We start with an 84-residue minibinder, which sits with its opening loop, its first two helices and the loop between them against a phosphoribosyltransferase domain-containing protein from Candidatus Lambdaproteobacteria.

Here is the target: MSRFEHILFSPEQIQAQIRHLARLITYHYKGGPGPELVGLMNGSIVFMADLIRHLDLECPVQTMRVQSYQGTQAKAPEIELKFSVQGKKILVIDDILDSGQTLRLVCSTFKKAGAEEVKTCVLLDKKMAAFTPDFCAFACPDAWVVGYGMDYNGKYRNLPFIAELPPELR

And here is the starting binder: MSRIDRELTEEEKAELLRGFKNDPPEVSGASNPFYIKTLIDTFEHLARLAADDPELREMAAEYRAQLATIPEMREKMRAFLESR

Predicted starting complex, target first:
């Protein structure tokens, strides 16, 4: 059964770290209006679902899909917003901070659209981007990871742990 | 690393620390250097927020010592640590 020799984070480690992260976020916003949460789909689906169940904040929740910004040559794709961010504190939730191109584009789009504040929360930080996320659950190696909502070609998204994808399964 | 970028009251700091001590991170299987790094960051951040709790600082120091004894992963971690 164990195709994955390199399990990075067990389900127990993930859940404990999620509860801790939720506590930090709760205290960051305590005493004022909480943020509106915006989950970047589909990779953050499990992370966001677990995180929001532990937040002691009343937060509106949105999801959005952003096509991967992978160096299409003419220009970055424009993001069409399906909801207003004007005057709101936004907490963007994403699965992996790698290069940060997509996350940076989303954040700048919200700021240009009038958000009062835009903060970021990532499950995994590979520490490759030119910026640091505001909240982060785990330090992560520079490797292809799967599980806990993150897939490879539509596979492995439902694994309850996070693992490095073995080369033979690529 | 995570950060709360407002001033917490002394009551809020005590509540945050109490919440952490009542629900600590999962330490079983903490031999993965990236999870060890995660724990170090967590304990050091909480120590700074919670009036430098000596137990949290000691736990972070113990994990730093453990990380230093893993030479192969120290090489992998070096690039990670130097990236920012």

All structures and binding effects here are a prediction model's presumably reasonable guesses, not measurements.

The binder's opening loop hydrogen-bonds to the target's backbone. Its first helix lies against target Arg23, Leu24 and Tyr27, the next loop reaches target Gln13 and Leu8, and its second helix covers target Phe138 through Pro141. Each step mutates the running best, initially this design.

We begin with S2Y+E15Q+Y35L. Binder Ser2 touches target Phe135 and hydrogen-bonds to the Cys136 backbone, Glu15 bonds to target Tyr27 and Lys30, and Tyr35 rests on target Phe9, Gln13 and Phe138. The combination is predicted to weaken binding. Tyr2 gains contacts, but Gln15 loses the salt bridge to target Lys30 and Leu35 no longer reaches target Phe9, losses that may outweigh the gain.

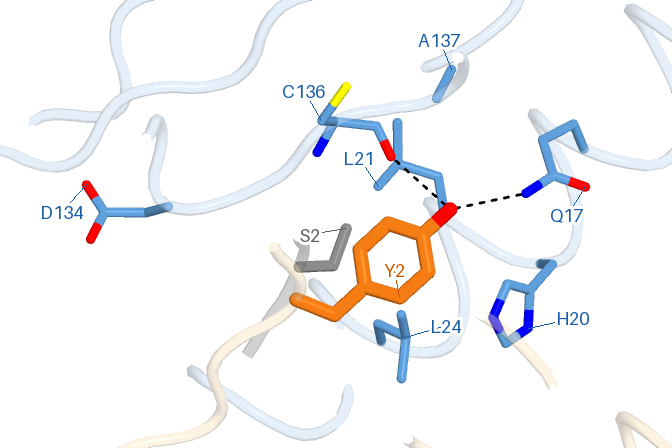
S2Y, with the old side chain gray, the new one orange, and target residues including Gln17, His20, Leu24 and Cys136 blue. Dashes in these pictures mark polar contacts in a single prediction; some don't hold up in repeat predictions, and the text doesn't count them.

S2D+E15D+Q66F revisits Ser2 and Glu15 and changes binder Gln66, which has no stable target contact. The predicted effect is negative. The pose shifts, and none of the new residues holds on to the target. Aspartate keeps glutamate's charge at position 15, but may be too short to reach target Lys30.

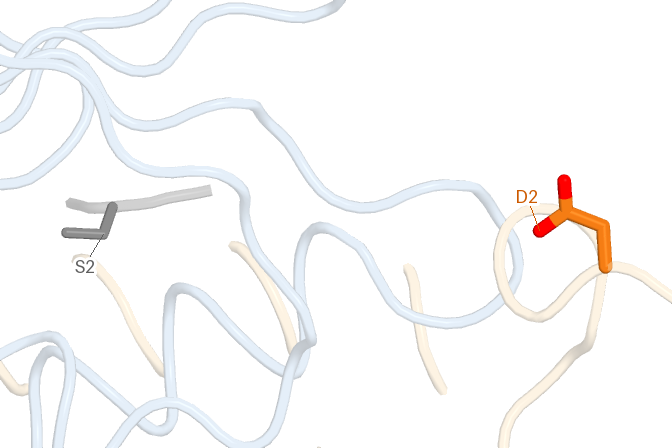
S2D, with the old binder overlaid on the new pose and no target residue near enough to draw.

Next comes G19A+F34L+L49N. The backbone of binder Gly19 bonds to target Arg23, Phe34 covers target Ala139, Cys140 and Pro141, and Leu49 grazes target Leu24. Binding is predicted to weaken sharply. Ala19 now leans on that arginine, Leu34 keeps the same partners, and Asn49 has none. Neighbouring contacts slip, perhaps because the helices pack differently, but we cannot single out a mutation.

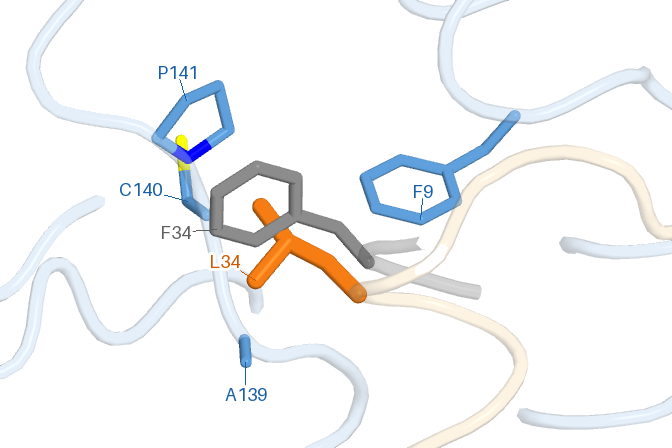
F34L beside target Phe9, Ala139, Cys140 and Pro141.

Y35V changes only the tyrosine lying on target Phe9, Gln13 and Phe138. This is predicted to weaken binding. Of those partners, valine keeps just Phe9, suggesting that it takes a large ring to span this partly aromatic patch.

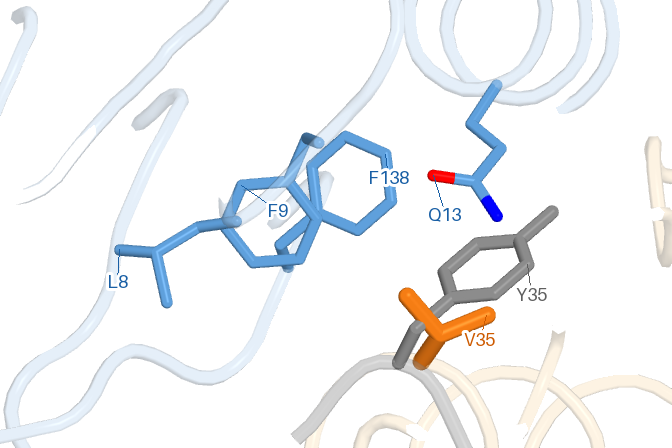
Y35V with target Leu8, Phe9, Gln13 and Phe138.

Now consider R6L+R84W. Binder Arg6 hydrogen-bonds to the backbone of target Tyr27, His28 and Lys30, while Arg84 only brushes target Lys127. The predicted effect is strongly negative, and the binder can no longer be placed reliably. Leucine's side chain cannot donate hydrogen bonds, a plausible cause, though the tryptophan may contribute.

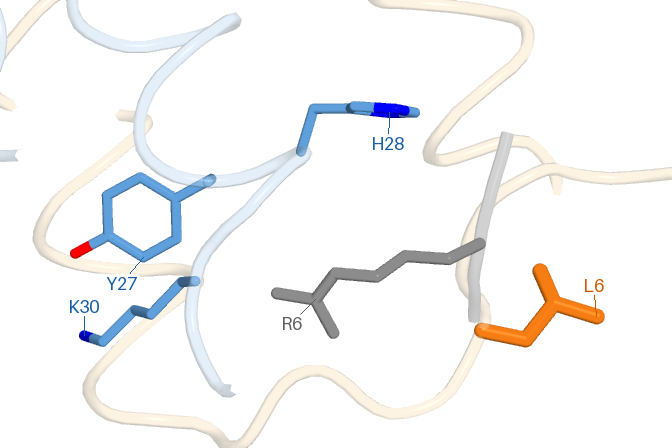
R6L overlaid on the earlier pose, near target Tyr27, His28 and Lys30.

V27T+R64L changes a loop residue and a third-helix residue, neither in steady contact with the target. The pair is predicted to strengthen binding and joins the running best. The pose shifts, bringing binder Leu8 against target Tyr27 and Lys30 while binder Ser2 and Arg3 lose their bonds to the target backbone. Neither new residue engages the target, so direct contacts don't explain the gain.

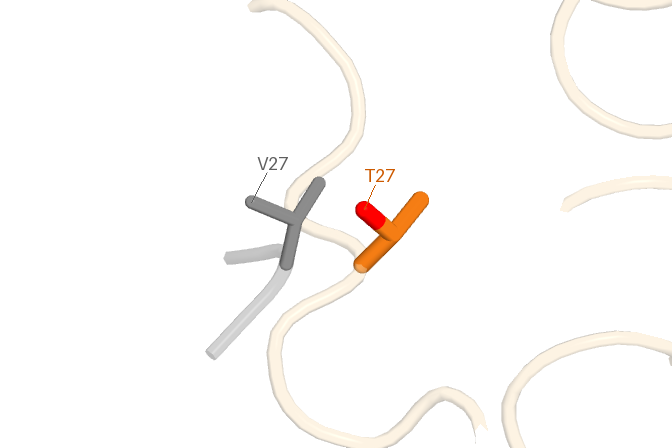
V27T, with no target residue near enough to draw.

H45A removes a second-helix histidine that now lies against target Leu24 and Phe135. The predicted effect is positive, and we carry it forward. Alanine makes no lasting contact, but the pose shifts again: binder Ser2 regains target Phe135 and Cys136, and binder Ile4 regains target Leu24. The smaller side chain may give the opening loop room to settle.

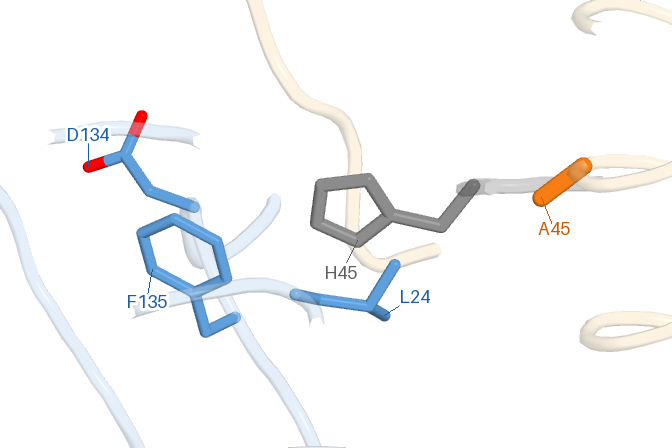
H45A with target Leu24, Asp134 and Phe135.

In P24D+Y35N+T38E, binder Pro24 starts out grazing target His20, Tyr35 is on its usual patch, and Thr38 touches target Gln17 and Phe138 while bonding to the Ala139 backbone. This step is predicted to weaken binding greatly. The binder adopts a different pose, with Asp24 and Asn35 unengaged and Glu38 just reaching target Arg53. The second helix has probably lost its footing.

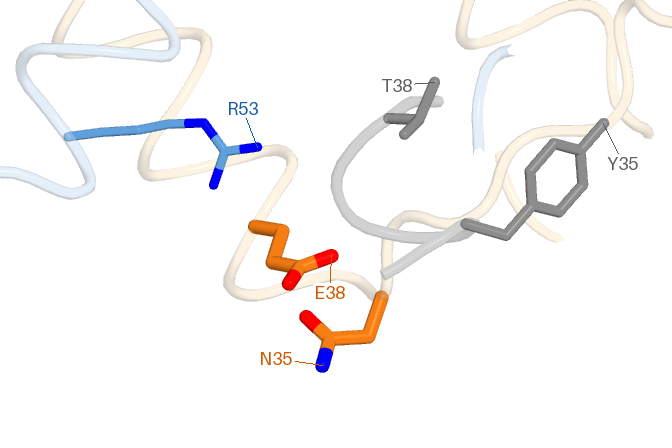
T38E and Y35N with target Arg53, the old binder overlaid on the new pose.

R6E alone replaces the arginine that bonds to the backbone of target Tyr27, His28 and Lys30. Here the predicted effect is negative. Glu6 finds no stable partner, and binder Asp5 loses its salt bridge to target Lys119. The end of a helix typically exposes carbonyl oxygens, which would suit a positive hydrogen-bond donor better than an acid.

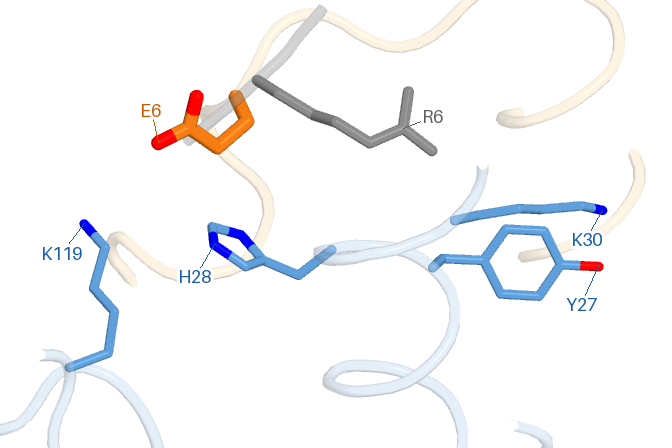
R6E with target Tyr27, His28, Lys30 and Lys119.

We turn to P25G+N32E+Y63D. Binder Pro25 rests on target His20, which binder Tyr63 also skims, and Asn32 hydrogen-bonds to the backbone of target Leu8. Binding is predicted to weaken substantially. In a different pose, Asp63 bonds to target His20 and Arg23, while Gly25 and Glu32 lose contact. A new salt bridge apparently cannot make up for dislodging the connecting loop.

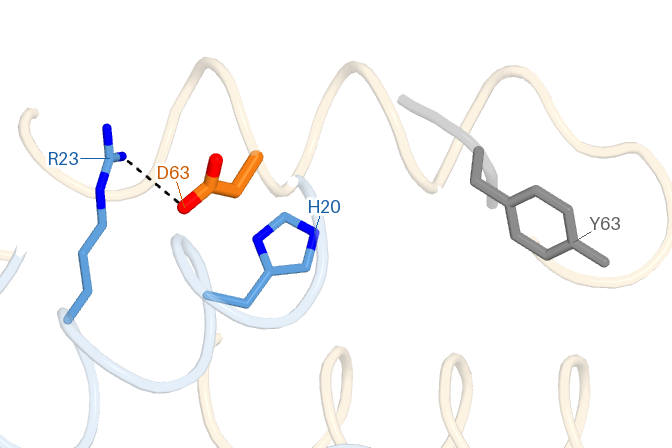
Y63D with target His20 and Arg23, the old binder overlaid on the new pose.

M1S+G19D+A45V involves lightly engaged positions: binder Met1 skims target Lys127 and Thr132 through Asp134, Gly19 now only grazes target Arg23, and Ala45 has no steady partner. Together they are predicted to strengthen binding, giving a new running best. Ser1 stays peripheral, Val45 brushes target Leu24, and binder Asp19 and Asp23 both settle against target Arg23. Extra negative charge beside that arginine may help, though no mutation is tested separately.

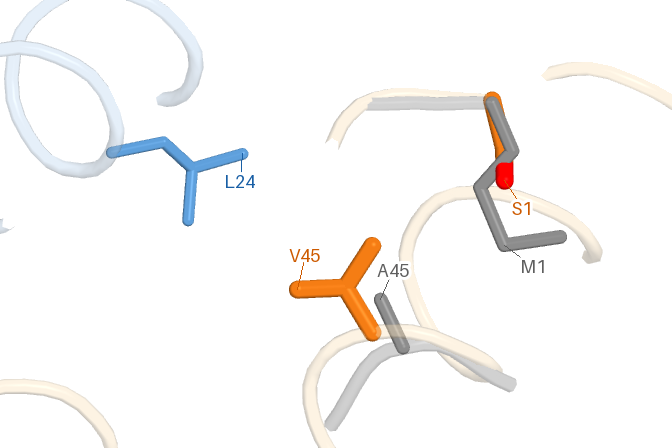
M1S and A45V, with target Leu24.

R6W+E15L replaces the backbone-binding arginine and the glutamate that holds target Tyr27 and Lys30. The predicted effect is negative. Trp6 lies on target Leu24 and Tyr27, while Leu15 hardly reaches that tyrosine. Hydrophobic contact seems a poor exchange for the hydrogen bonds and salt bridge here.

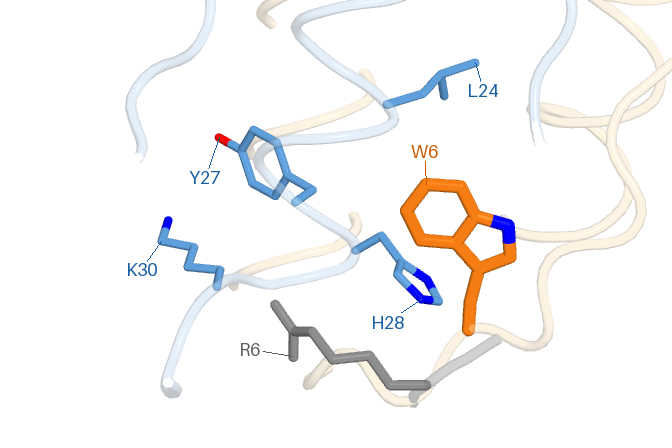
R6W with target Leu24, Tyr27, His28 and Lys30.

R6Y+E26R+D41E changes the same arginine, along with binder Glu26, which touches target Glu12 and Gln13, and binder Asp41, which skims target Lys127. The set is predicted to weaken binding markedly. Glu41 gains a salt bridge to that lysine, but Arg26 keeps only target Glu12 and Tyr6 has no stable partner. Binder Ser2 and Arg3 also let go, suggesting that the opening loop has come loose.

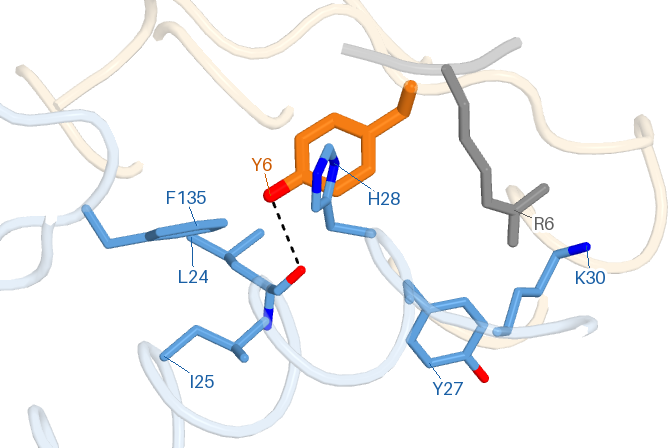
R6Y with target residues including Tyr27, His28, Lys30 and Phe135.

V45W puts tryptophan where valine lightly touches target Leu24. The predicted effect is strongly negative. Trp45 does pack against that leucine, so the contacts alone don't explain the drop. Since alanine also outperforms histidine here, bulky rings probably fit poorly.

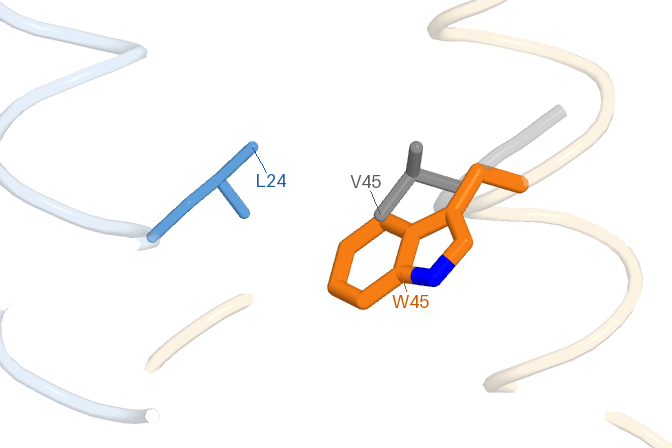
V45W beside target Leu24.

Next is F20L+P25S+N32I. Binder Phe20 lies against target His20, Arg23 and Leu24, Pro25 shares that histidine, and Asn32 bonds to target Leu8. Binding is predicted to weaken severely, and no dependable pose emerges. Giving up a ring, a rigid proline and a hydrogen bond together may leave the middle of the interface unsupported.

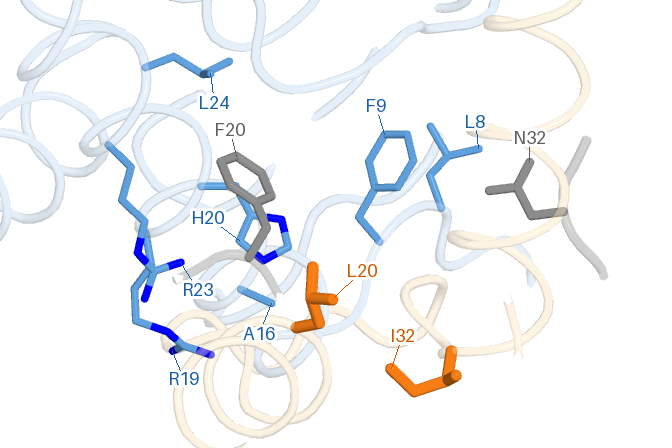
F20L and N32I overlaid on the earlier pose, with target residues including Leu8, His20, Arg23 and Leu24.

L8A+G29D alters two loop residues: binder Leu8 now just brushes target Tyr27, and Gly29 grazes target Gln13. The predicted effect is large and negative. Ala8 packs against that tyrosine and Asp29 makes a backbone hydrogen bond with that glutamine, yet binder Ser2, Arg3 and Ile4 all lose contacts. The original residues may matter for loop shape.

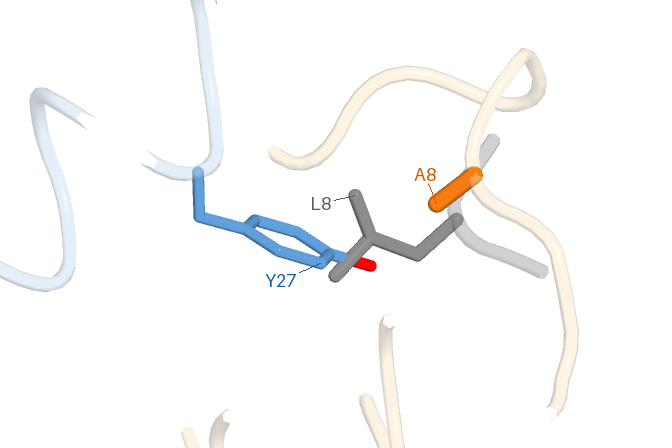
L8A beside target Tyr27.

P25S+Y35S replaces the proline on target His20 and the tyrosine on target Phe9, Gln13 and Phe138. This is predicted to weaken binding greatly, leaving the binder's placement uncertain. Small, polar serines presumably supply neither the proline's stiffness nor the tyrosine's broad surface.

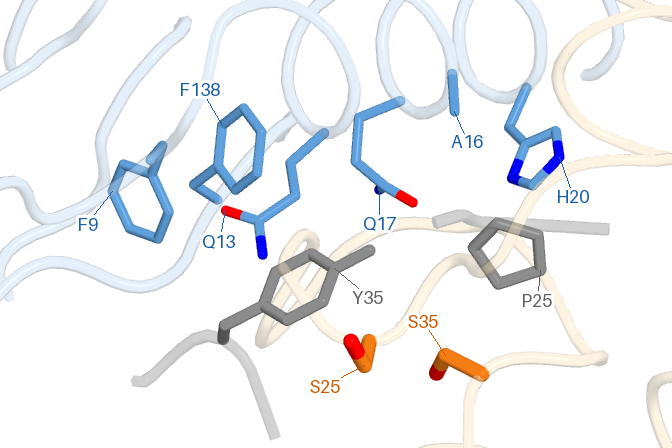
Y35S and P25S overlaid on the earlier pose, with target residues including Phe9, Gln13, His20 and Phe138.

N32Q adds one methylene to the side chain that hydrogen-bonds to the backbone of target Leu8. The predicted effect is strongly negative. Gln32 still touches the leucine but loses the bond, which suggests that the amide must sit at just the right distance.

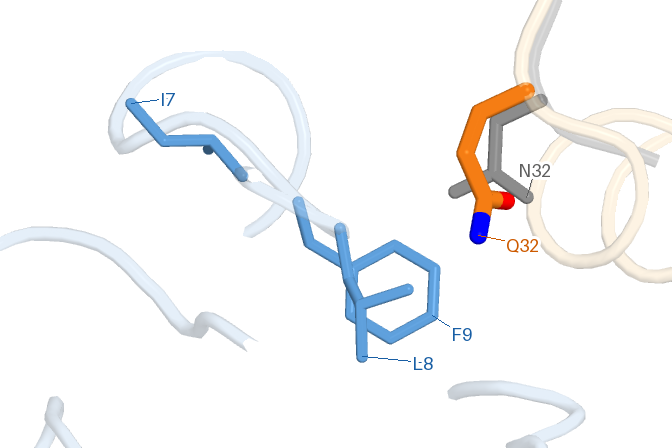
N32Q with target Ile7, Leu8 and Phe9.

The best design overall therefore carries M1S+G19D+V27T+H45V+R64L, and it is predicted to bind far better than the start, with a confidently modelled interface.

Its sequence is: SSRIDRELTEEEKAELLRDFKNDPPETSGASNPFYIKTLIDTFEVLARLAADDPELREMAAEYLAQLATIPEMREKMRAFLESR

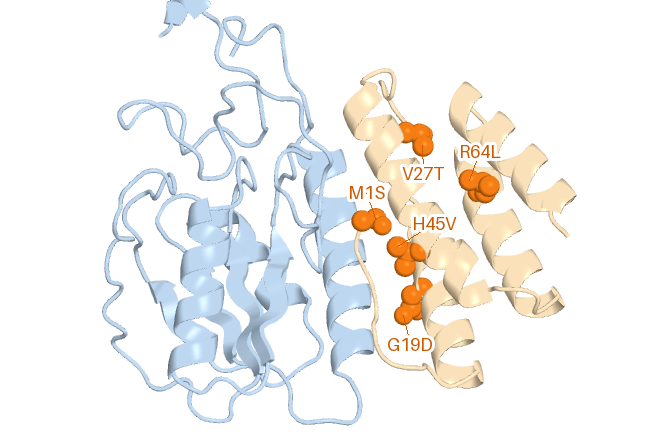
The final complex, with the target pale blue, the binder pale orange and side chains that differ from the start as orange spheres.

So what does this target want? The predictions favor precise hydrogen bonds to its backbone: arginine at binder position 6 for target Tyr27, His28 and Lys30, and asparagine at 32 for target Leu8. They also favor tyrosine at 35 across target Phe9, Gln13 and Phe138, and a small side chain such as alanine or valine at 45. Single mutations support each of these choices.

With less certainty, because the evidence comes from combinations, they favor binder Ser2 by target Cys136, Glu15 by target Tyr27 and Lys30, acidic residues around target Arg23, binder Phe20 and Pro25 on target His20, and binder Phe34 and Thr38 along target Phe138 through Pro141. They argue against bulky rings at 45, smaller residues at 35, a longer side chain at 32, and trading the opening loop's hydrogen bonds for hydrophobic contact.